Client: The target is the Fur-regulated basic protein FbpA from Clostridium: MSIMELNKRDLRHINKNLKYLMEQTTQQYKELNIPLSEKDYILLENAMLKALKNIKIKNKQKYTPKKYRH

The starting nanobody, numbered sequentially along its chain, is: QVQLVESGGGLVQPGGRLRLSCAASGFTSSFLIMQWYRQSPGTERELVAAIVITDGSADYGDSVKGRFTISRDNAKTTVYLEMNSLKPEDTATYYCSALSSKSVYWGRGTQVTVSS

Predicted starting complex, target first:
Amino acid sequence: MSIMELNKRDLRHINKNLKYLMEQTTQQYKELNIPLSEKDYILLENAMLKALKNIKIKNKQKYTPKKYRH
Amino acid sequence: QVQLVESGGGLVQPGGRLRLSCAASGFTSSFLIMQWYRQSPGTERELVAAIVITDGSADYGDSVKGRFTISRDNAKTTVYLEMNSLKPEDTATYYCSALSSKSVYWGRGTQVTVSS
């Protein structure tokens, strides 16, 4: 059965990846001298969070928890 | 080599509409997010809209919410910004940006001028 919701472990992995990607993005903005306001940072962070959640949900639908016995 | 090319800018009267396009090429993996930024002389670059490539969900800056729509084509290589009810305050250079898991990419921009 596909899991449509994210559990606590999923959310921890997503948050770790989110921190990493936002740090990389912020660093690249600084290197390019492209300002990133706090308001724009939050909007971008929310979009990134949605993207990471969507990827995790797709993967869980493809690989149910019981399938990892293989 | 990733390249982002914006098009569709121009001069338009207040209340008008424009559709911007951003064509992406030269990439080997999918982008996670594509975005539109804009910048007027003397101001900071402002995030206008962002779209999650895999599902098409979108977010907007407060100043354009309800007037602009970001979308993508089926091939997920082109992103659009449909701009309605344009105001002089929307005058800016509009830049396309794409985020992958590795990097941020930028286009060179397209000018939008809203004036009588």
């Amino acid at each position: 059965m596909s899991i449509m919701e994210l559990n606590k472990r999923d959310l921890r992995h997503i948050n770790k990846n989110l921190k990493y990607l936002m740090e990389q993005t912020t660093q690249q903005y600084k290197e390019l001298n492209i300002p990133l306001s706090e308001k724009d940072y939050i909007l971008l962070e929310n979009a990134m969070l949605k993207a990471l959640k969507n990827i995790k949900i797709k993967n869980k639908q493809k690989y149910t928890p019981k399938k990892y016995r293989h | 080599q990733v390249q982002l090319v914006e098009s569709g800018g121009g001069l338009v009267q207040p209340g008008g509409r424009l559709r911007l396009s951003c064509a992406a090429s030269g990439f080997t993996s999918s982008f996670l997010i594509m975005q539109w930024y804009r910048q007027s002389p003397g101001t900071e670059r402002e995030l206008v809209a962002a779209i999650v490539i895999t599902d098409g969900s979108a977010d907007y800056g407060d100043s354009v919410k309800g007037r602009f729509t970001i979308s993508r084509d089926n091939a997920k290589t082109t992103v659009y910004l449909e701009m309605n009810s344009l105001k002089p305050e929307d005058t800016a250079t509009y830049y396309c940006s794409a985020l992958s898991s590795k990097s941020v990419y930028w286009g060179r921009g397209t000018q939008v001028t809203v004036s009588s």

Consultant: All structures and changes in binding here are predictions, not measurements.

Client: The first mutant has L to G at position 32, in CDR1, where the leucine grazes the target's L21, M48, A51 and I55. Is binding diminished?

Consultant: Yes, predicted binding is diminished, and the starting design remains the template on which mutants are built. The mutant cannot be placed on the target with confidence. Glycine may loosen the loop or leave a gap beside these nonpolar residues.

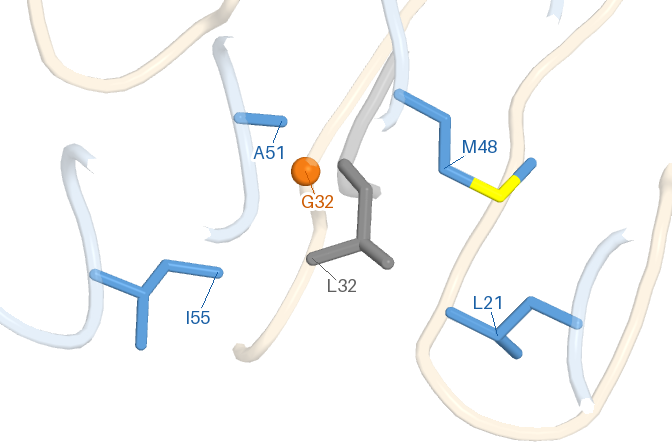
L to G at position 32, with the old side chain in gray, the new one in orange, and target L21, M48, A51 and I55 in blue. Here and below, any dashes link polar atoms that lie close in one sampled model; the description keeps to bonds found in a majority of the models.

Client: In CDR3, S101 lightly touches target L21, and S103 target Q28. What happens to affinity with S to F at position 101 and S to N at position 103?

Consultant: Predicted affinity rises, and both substitutions enter the template. F101 lies against target N17, Y20 and L21, while N103 still only brushes Q28. The ring plausibly helps by covering more of the helix, but neither substitution is tested alone.

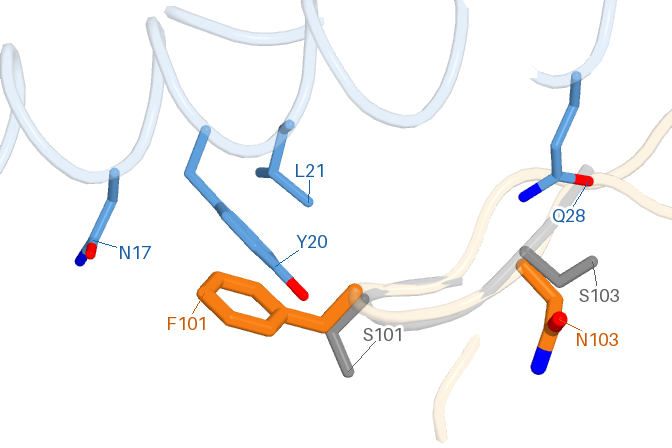
S to F at position 101 and S to N at position 103, with target N17, Y20, L21 and Q28.

Client: L99 in CDR3 rests against target L44 and M48. Does L to G at position 99 leave affinity intact?

Consultant: No, computed affinity drops, so the template keeps leucine. No reliable bound arrangement emerges. Removing the side chain may leave a cavity and make CDR3 too flexible.

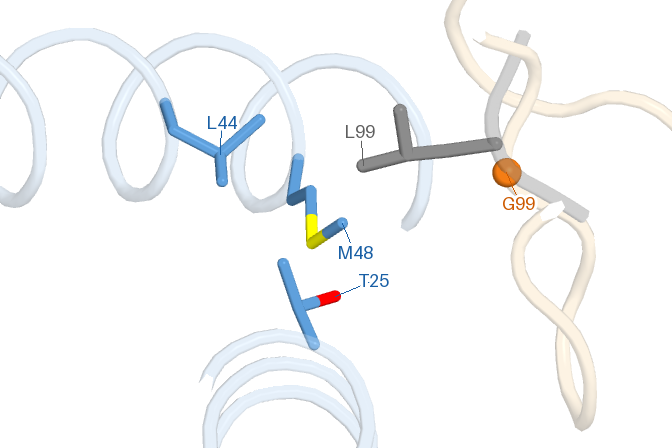
L to G at position 99, with target T25, L44 and M48.

Client: Is binding diminished if that same leucine, next to target L44 and M48, is replaced through L to F at position 99?

Consultant: Yes, modelled binding is diminished, and the template stands. F99 keeps both contacts and adds target T25, but binder V104 loses T25 and F101 loses target Y20. The larger ring seems to gain its place at its neighbors' expense.

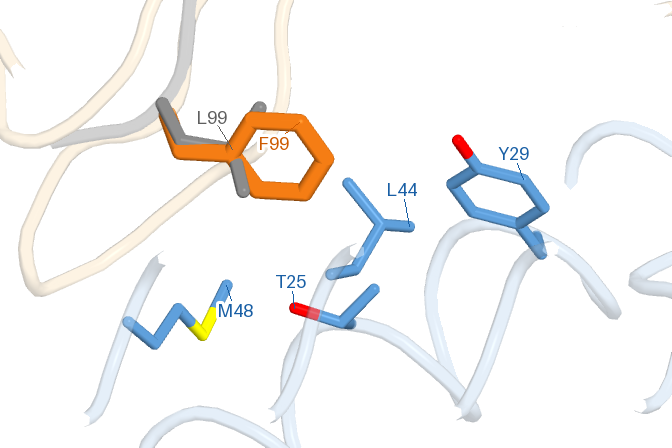
L to F at position 99, with target T25, Y29, L44 and M48.

Client: Binder L32 only skims target L21, M48, A51 and I55. What happens to affinity with L to W at position 32?

Consultant: It is predicted to fall, so leucine stays. W32 presses on target L21, M48 and I55, and binder Q35 gains a hydrogen bond to target Y29. However, L99 loses target M48, and F101 loses target N17 and Y20. Since glycine also fares worse, this site probably suits an intermediate size.

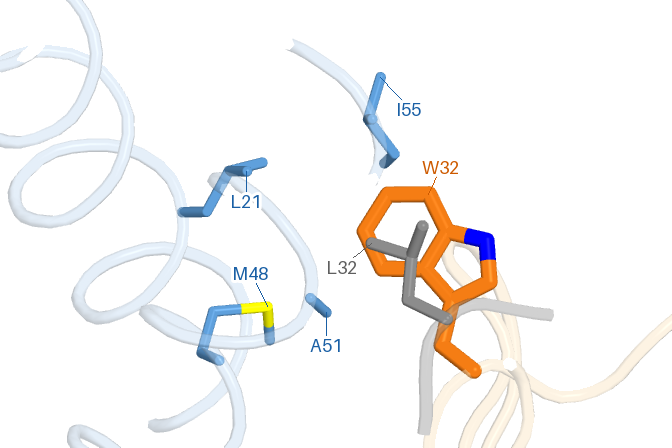
L to W at position 32, with target L21, M48, A51 and I55.

Client: V104 in CDR3 sits against target T25 and Q28, with a backbone hydrogen bond to Q28. Does V to A at position 104 leave affinity intact?

Consultant: No, predicted affinity actually increases, by a large margin, and this mutant becomes the template. A104 keeps the hydrogen bond and packs against target Y29. Elsewhere, binder Q35 gains contact with target L44, and V52 with target K50. The smaller side chain may let the whole binding face settle more snugly.

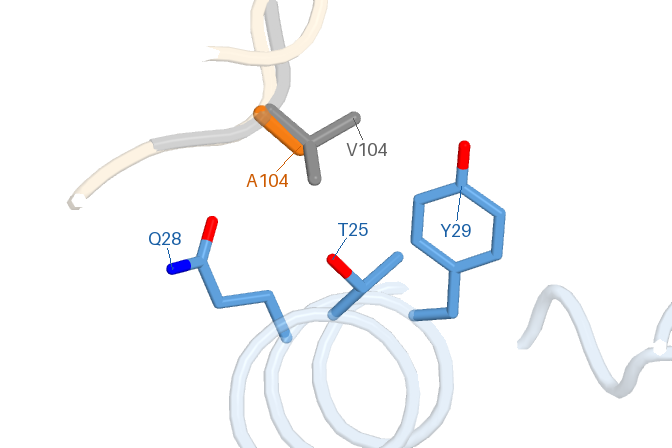
V to A at position 104, with target T25, Q28 and Y29.

Client: V52 in CDR2 nestles against target A47, K50 and A51. Is binding diminished with V to M at position 52?

Consultant: Yes, it is greatly diminished in the prediction, and the template keeps valine. There is no trustworthy bound structure to inspect. The two target alanines probably allow a close approach that leaves no room for the longer methionine.

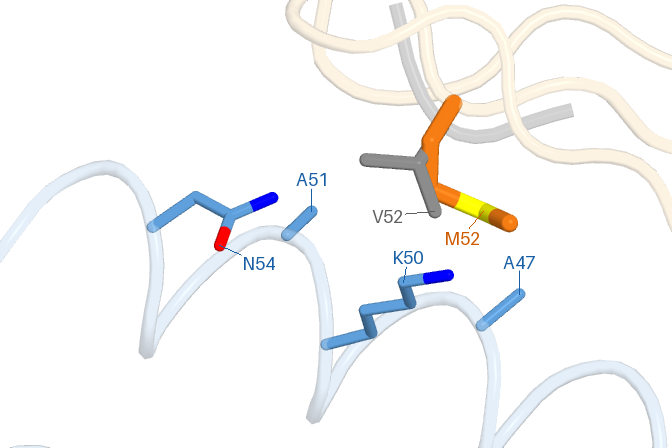
V to M at position 52, with target A47, K50, A51 and N54.

Client: Q35 in CDR1 leans on target L44. What happens to affinity with Q to P at position 35?

Consultant: Computed affinity falls, and the substitution is dropped. P35 still meets L44, while binder W106 gains target L32 and L99 loses target T25. Those shifts hardly explain the result. Proline lacks a backbone amide hydrogen and may disturb the nanobody's own strand.

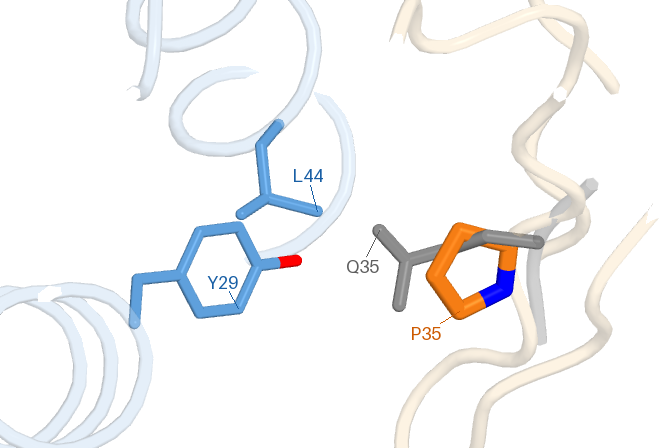
Q to P at position 35, with target Y29 and L44.

Client: In this template, L99 contacts target T25, L44 and M48. Does L to N at position 99 leave affinity intact?

Consultant: No, affinity is actually predicted to increase, and N99 joins the template. It packs only against target M48, while binder L32 now settles on target L21. Asparagine is close to leucine in shape, whereas glycine and phenylalanine both fare worse on the earlier template. A moderate size may therefore matter more here than hydrophobicity.

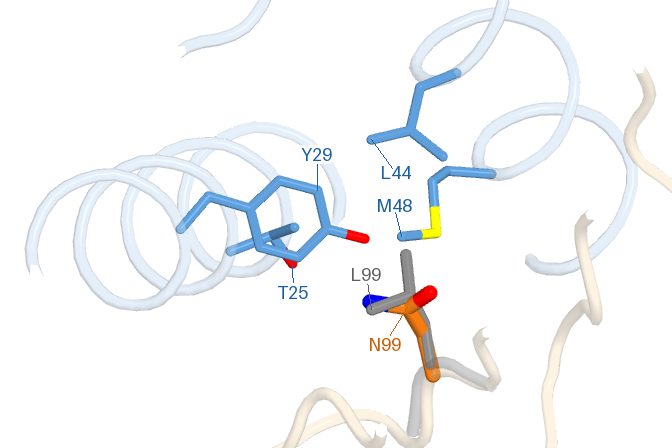
L to N at position 99, with target T25, Y29, L44 and M48.

Client: A58 in CDR2 only just reaches target K50. Is binding diminished with A to G at position 58?

Consultant: No, predicted binding is undiminished, though no better, so the template is unchanged. G58 has no stable contact with the target, and the lost methyl group probably contributes little.

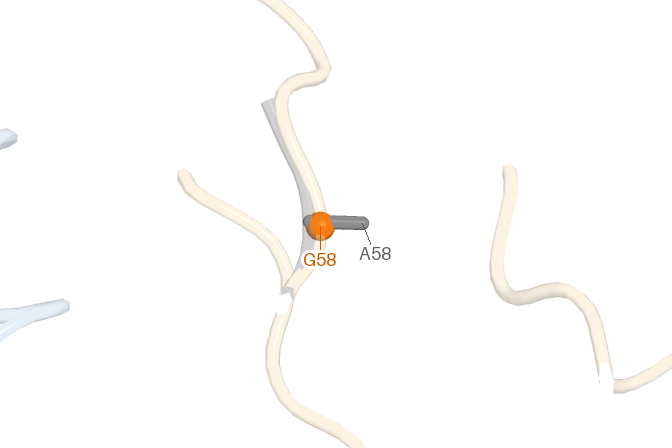
A to G at position 58, with no target residue near enough to be drawn.

Client: K102 in CDR3 makes backbone hydrogen bonds to target Q24 and Q28. What happens to affinity with K to R at position 102?

Consultant: Modelled affinity holds steady, and lysine stays. R102 retains the bond to Q28 but not to Q24. The position appears to work through its backbone, so exchanging long, positive side chains matters little.

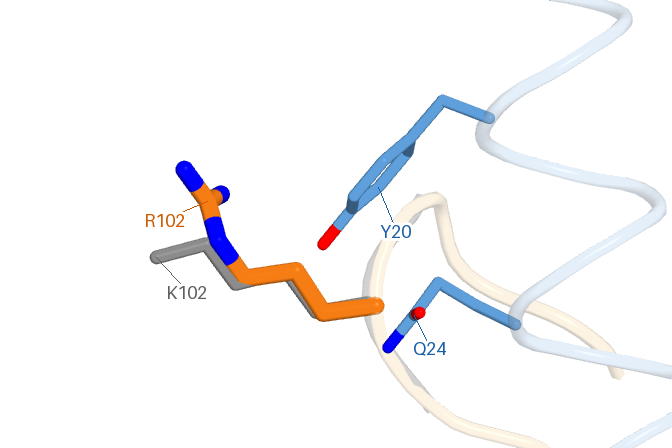
K to R at position 102, with target Y20 and Q24.

Client: S97 in CDR3 makes glancing contact with target Y29. Does S to F at position 97 leave affinity intact?

Consultant: No, predicted affinity drops sharply, and the template keeps serine. F97 packs against target Y29 and L32, and binder E44, S57 and W106 pick up contacts. But D59 loses its salt bridge to target K50, F101 its contact with target Y20, and K102 its backbone bond to target Q28. The ring may act as a wedge that shifts the binder.

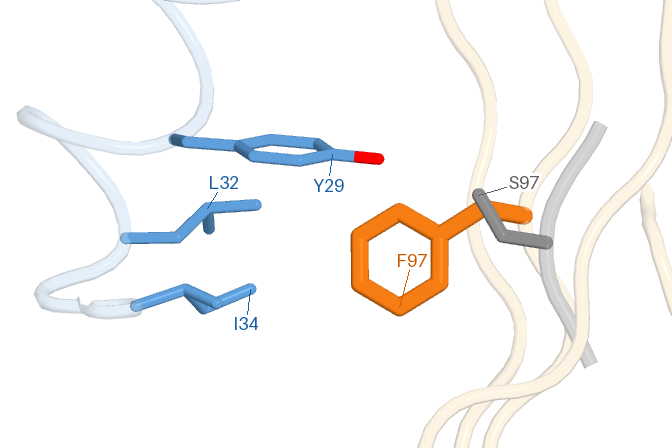
S to F at position 97, with target Y29, L32 and I34.

Client: S57 in CDR2 brushes target K50. Is binding diminished with S to D at position 57?

Consultant: No, computed binding is about the same, and the substitution is not kept. D57 rests against K50 and forms a salt bridge with it. That lysine already pairs with binder D59, and the cost of taking water away from another charge may cancel the benefit.

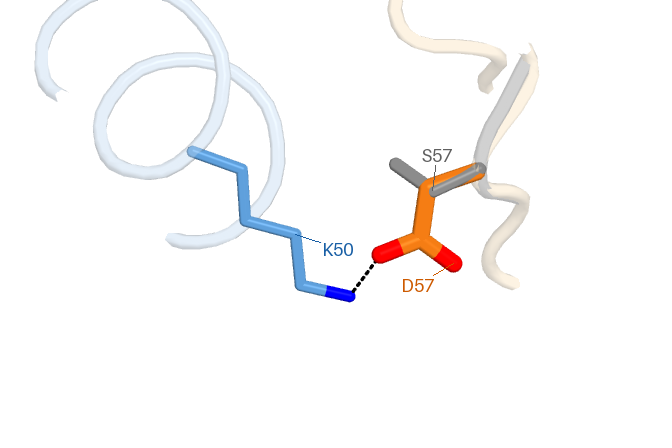
S to D at position 57, with target K50.

Client: T54 in CDR2 hydrogen-bonds to target N54, and S100 in CDR3 grazes target L21. What happens to affinity with T to S at position 54 and S to T at position 100?

Consultant: It is expected to hold steady, and the template stays as it is. S54 keeps the hydrogen bond, and T100 remains at the fringe of L21. Both substitutions preserve a hydroxyl group, which likely explains why so little changes.

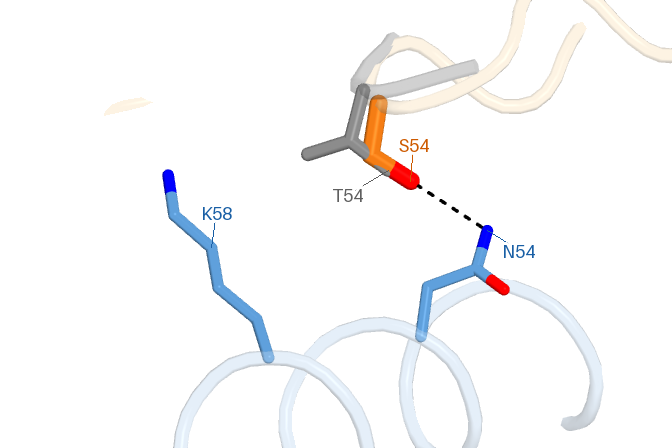
T to S at position 54, with target N54 and K58.

Client: Binder S97 skims target Y29, while F101 covers target N17, Y20 and L21 and makes a backbone hydrogen bond to Q24. Do S to H at position 97 and F to P at position 101 leave affinity intact?

Consultant: No, modelled affinity drops steeply, and neither is kept. H97 only grazes target T25 and Y29, and P101 scarcely reaches target Y20 and L21. The binder also loses the D59 salt bridge, the K102 bond to target Q28 and the A104 contact with target Y29. Bulk at 97 and a proline constraining the loop could both contribute, but their effects cannot be separated.

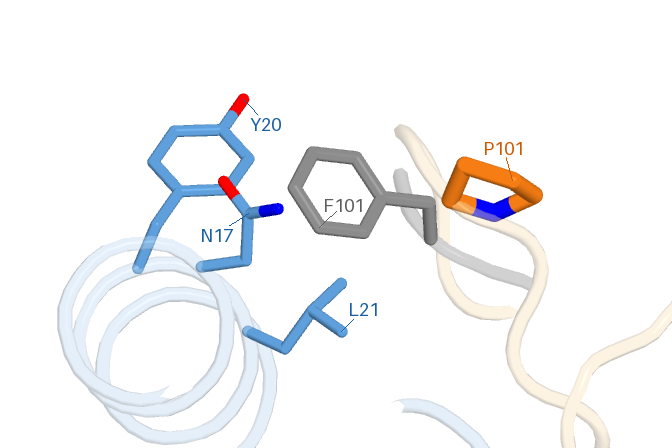
F to P at position 101, with target N17, Y20 and L21.

Client: D59 in CDR2 touches target L43 and pairs with K50, and F101 has the contacts just described. Is binding diminished with D to W at position 59 and F to H at position 101?

Consultant: No, predicted binding is undiminished, but without a gain the template stands. W59 spreads over target L43, N46, A47 and K50, and binder D55 takes up a salt bridge to K50. H101 keeps only the backbone bond to target Q24, and binder L32 loses target L21. Gains at one site may offset losses at the other.

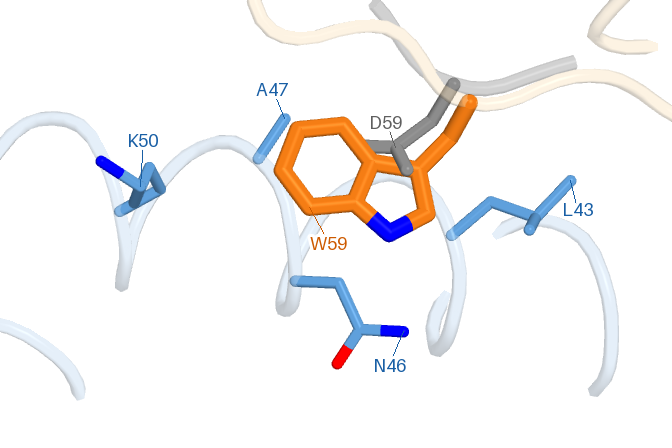
D to W at position 59, with target L43, N46, A47 and K50.

Client: Which design comes out best overall?

Consultant: It is the template carrying L to N at position 99, S to F at position 101, S to N at position 103 and V to A at position 104. It is predicted to bind far better than the starting design, with a confidently modelled interface. Its sequence is: QVQLVESGGGLVQPGGRLRLSCAASGFTSSFLIMQWYRQSPGTERELVAAIVITDGSADYGDSVKGRFTISRDNAKTTVYLEMNSLKPEDTATYYCSANSFKNAYWGRGTQVTVSS

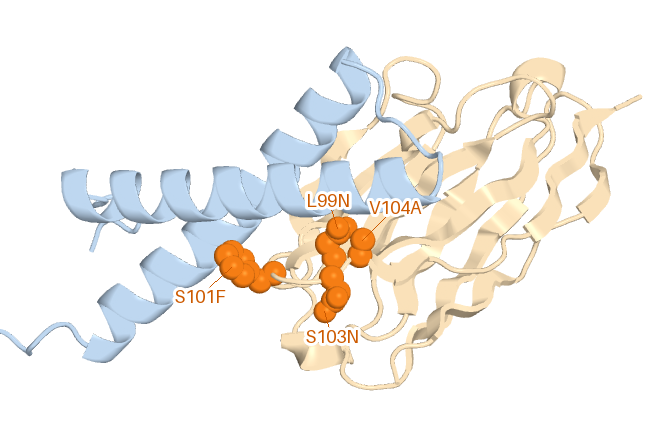
The whole final complex, with the target in pale blue, the binder in pale orange and the side chains that differ from the start as orange spheres.

Client: What does this target want from a binder?

Consultant: The predictions favor a close fit along its helices. In CDR3, that means alanine at 104, a small residue at 97, a mid-sized one such as asparagine at 99, and backbone hydrogen bonds to target Q24 and Q28. Phenylalanine at 101 covers target N17, Y20 and L21, although its benefit is seen only together with N103.

Elsewhere, they favor leucine at binder position 32, glutamine at 35 and compact valine at 52. Binder T54 and D55 hydrogen-bond to target N54, and D59 pairs with target K50. Binder I33 and the framework residues Y37, R45, L47 and W106 also carry the interface, though no mutant tests them.

The predictions disfavor glycine at 32 or 99, proline at 35, and extra bulk at 32, 52, 97 or 99. On this surface, a side chain that makes new contacts can still lower predicted affinity if its neighbors lose theirs.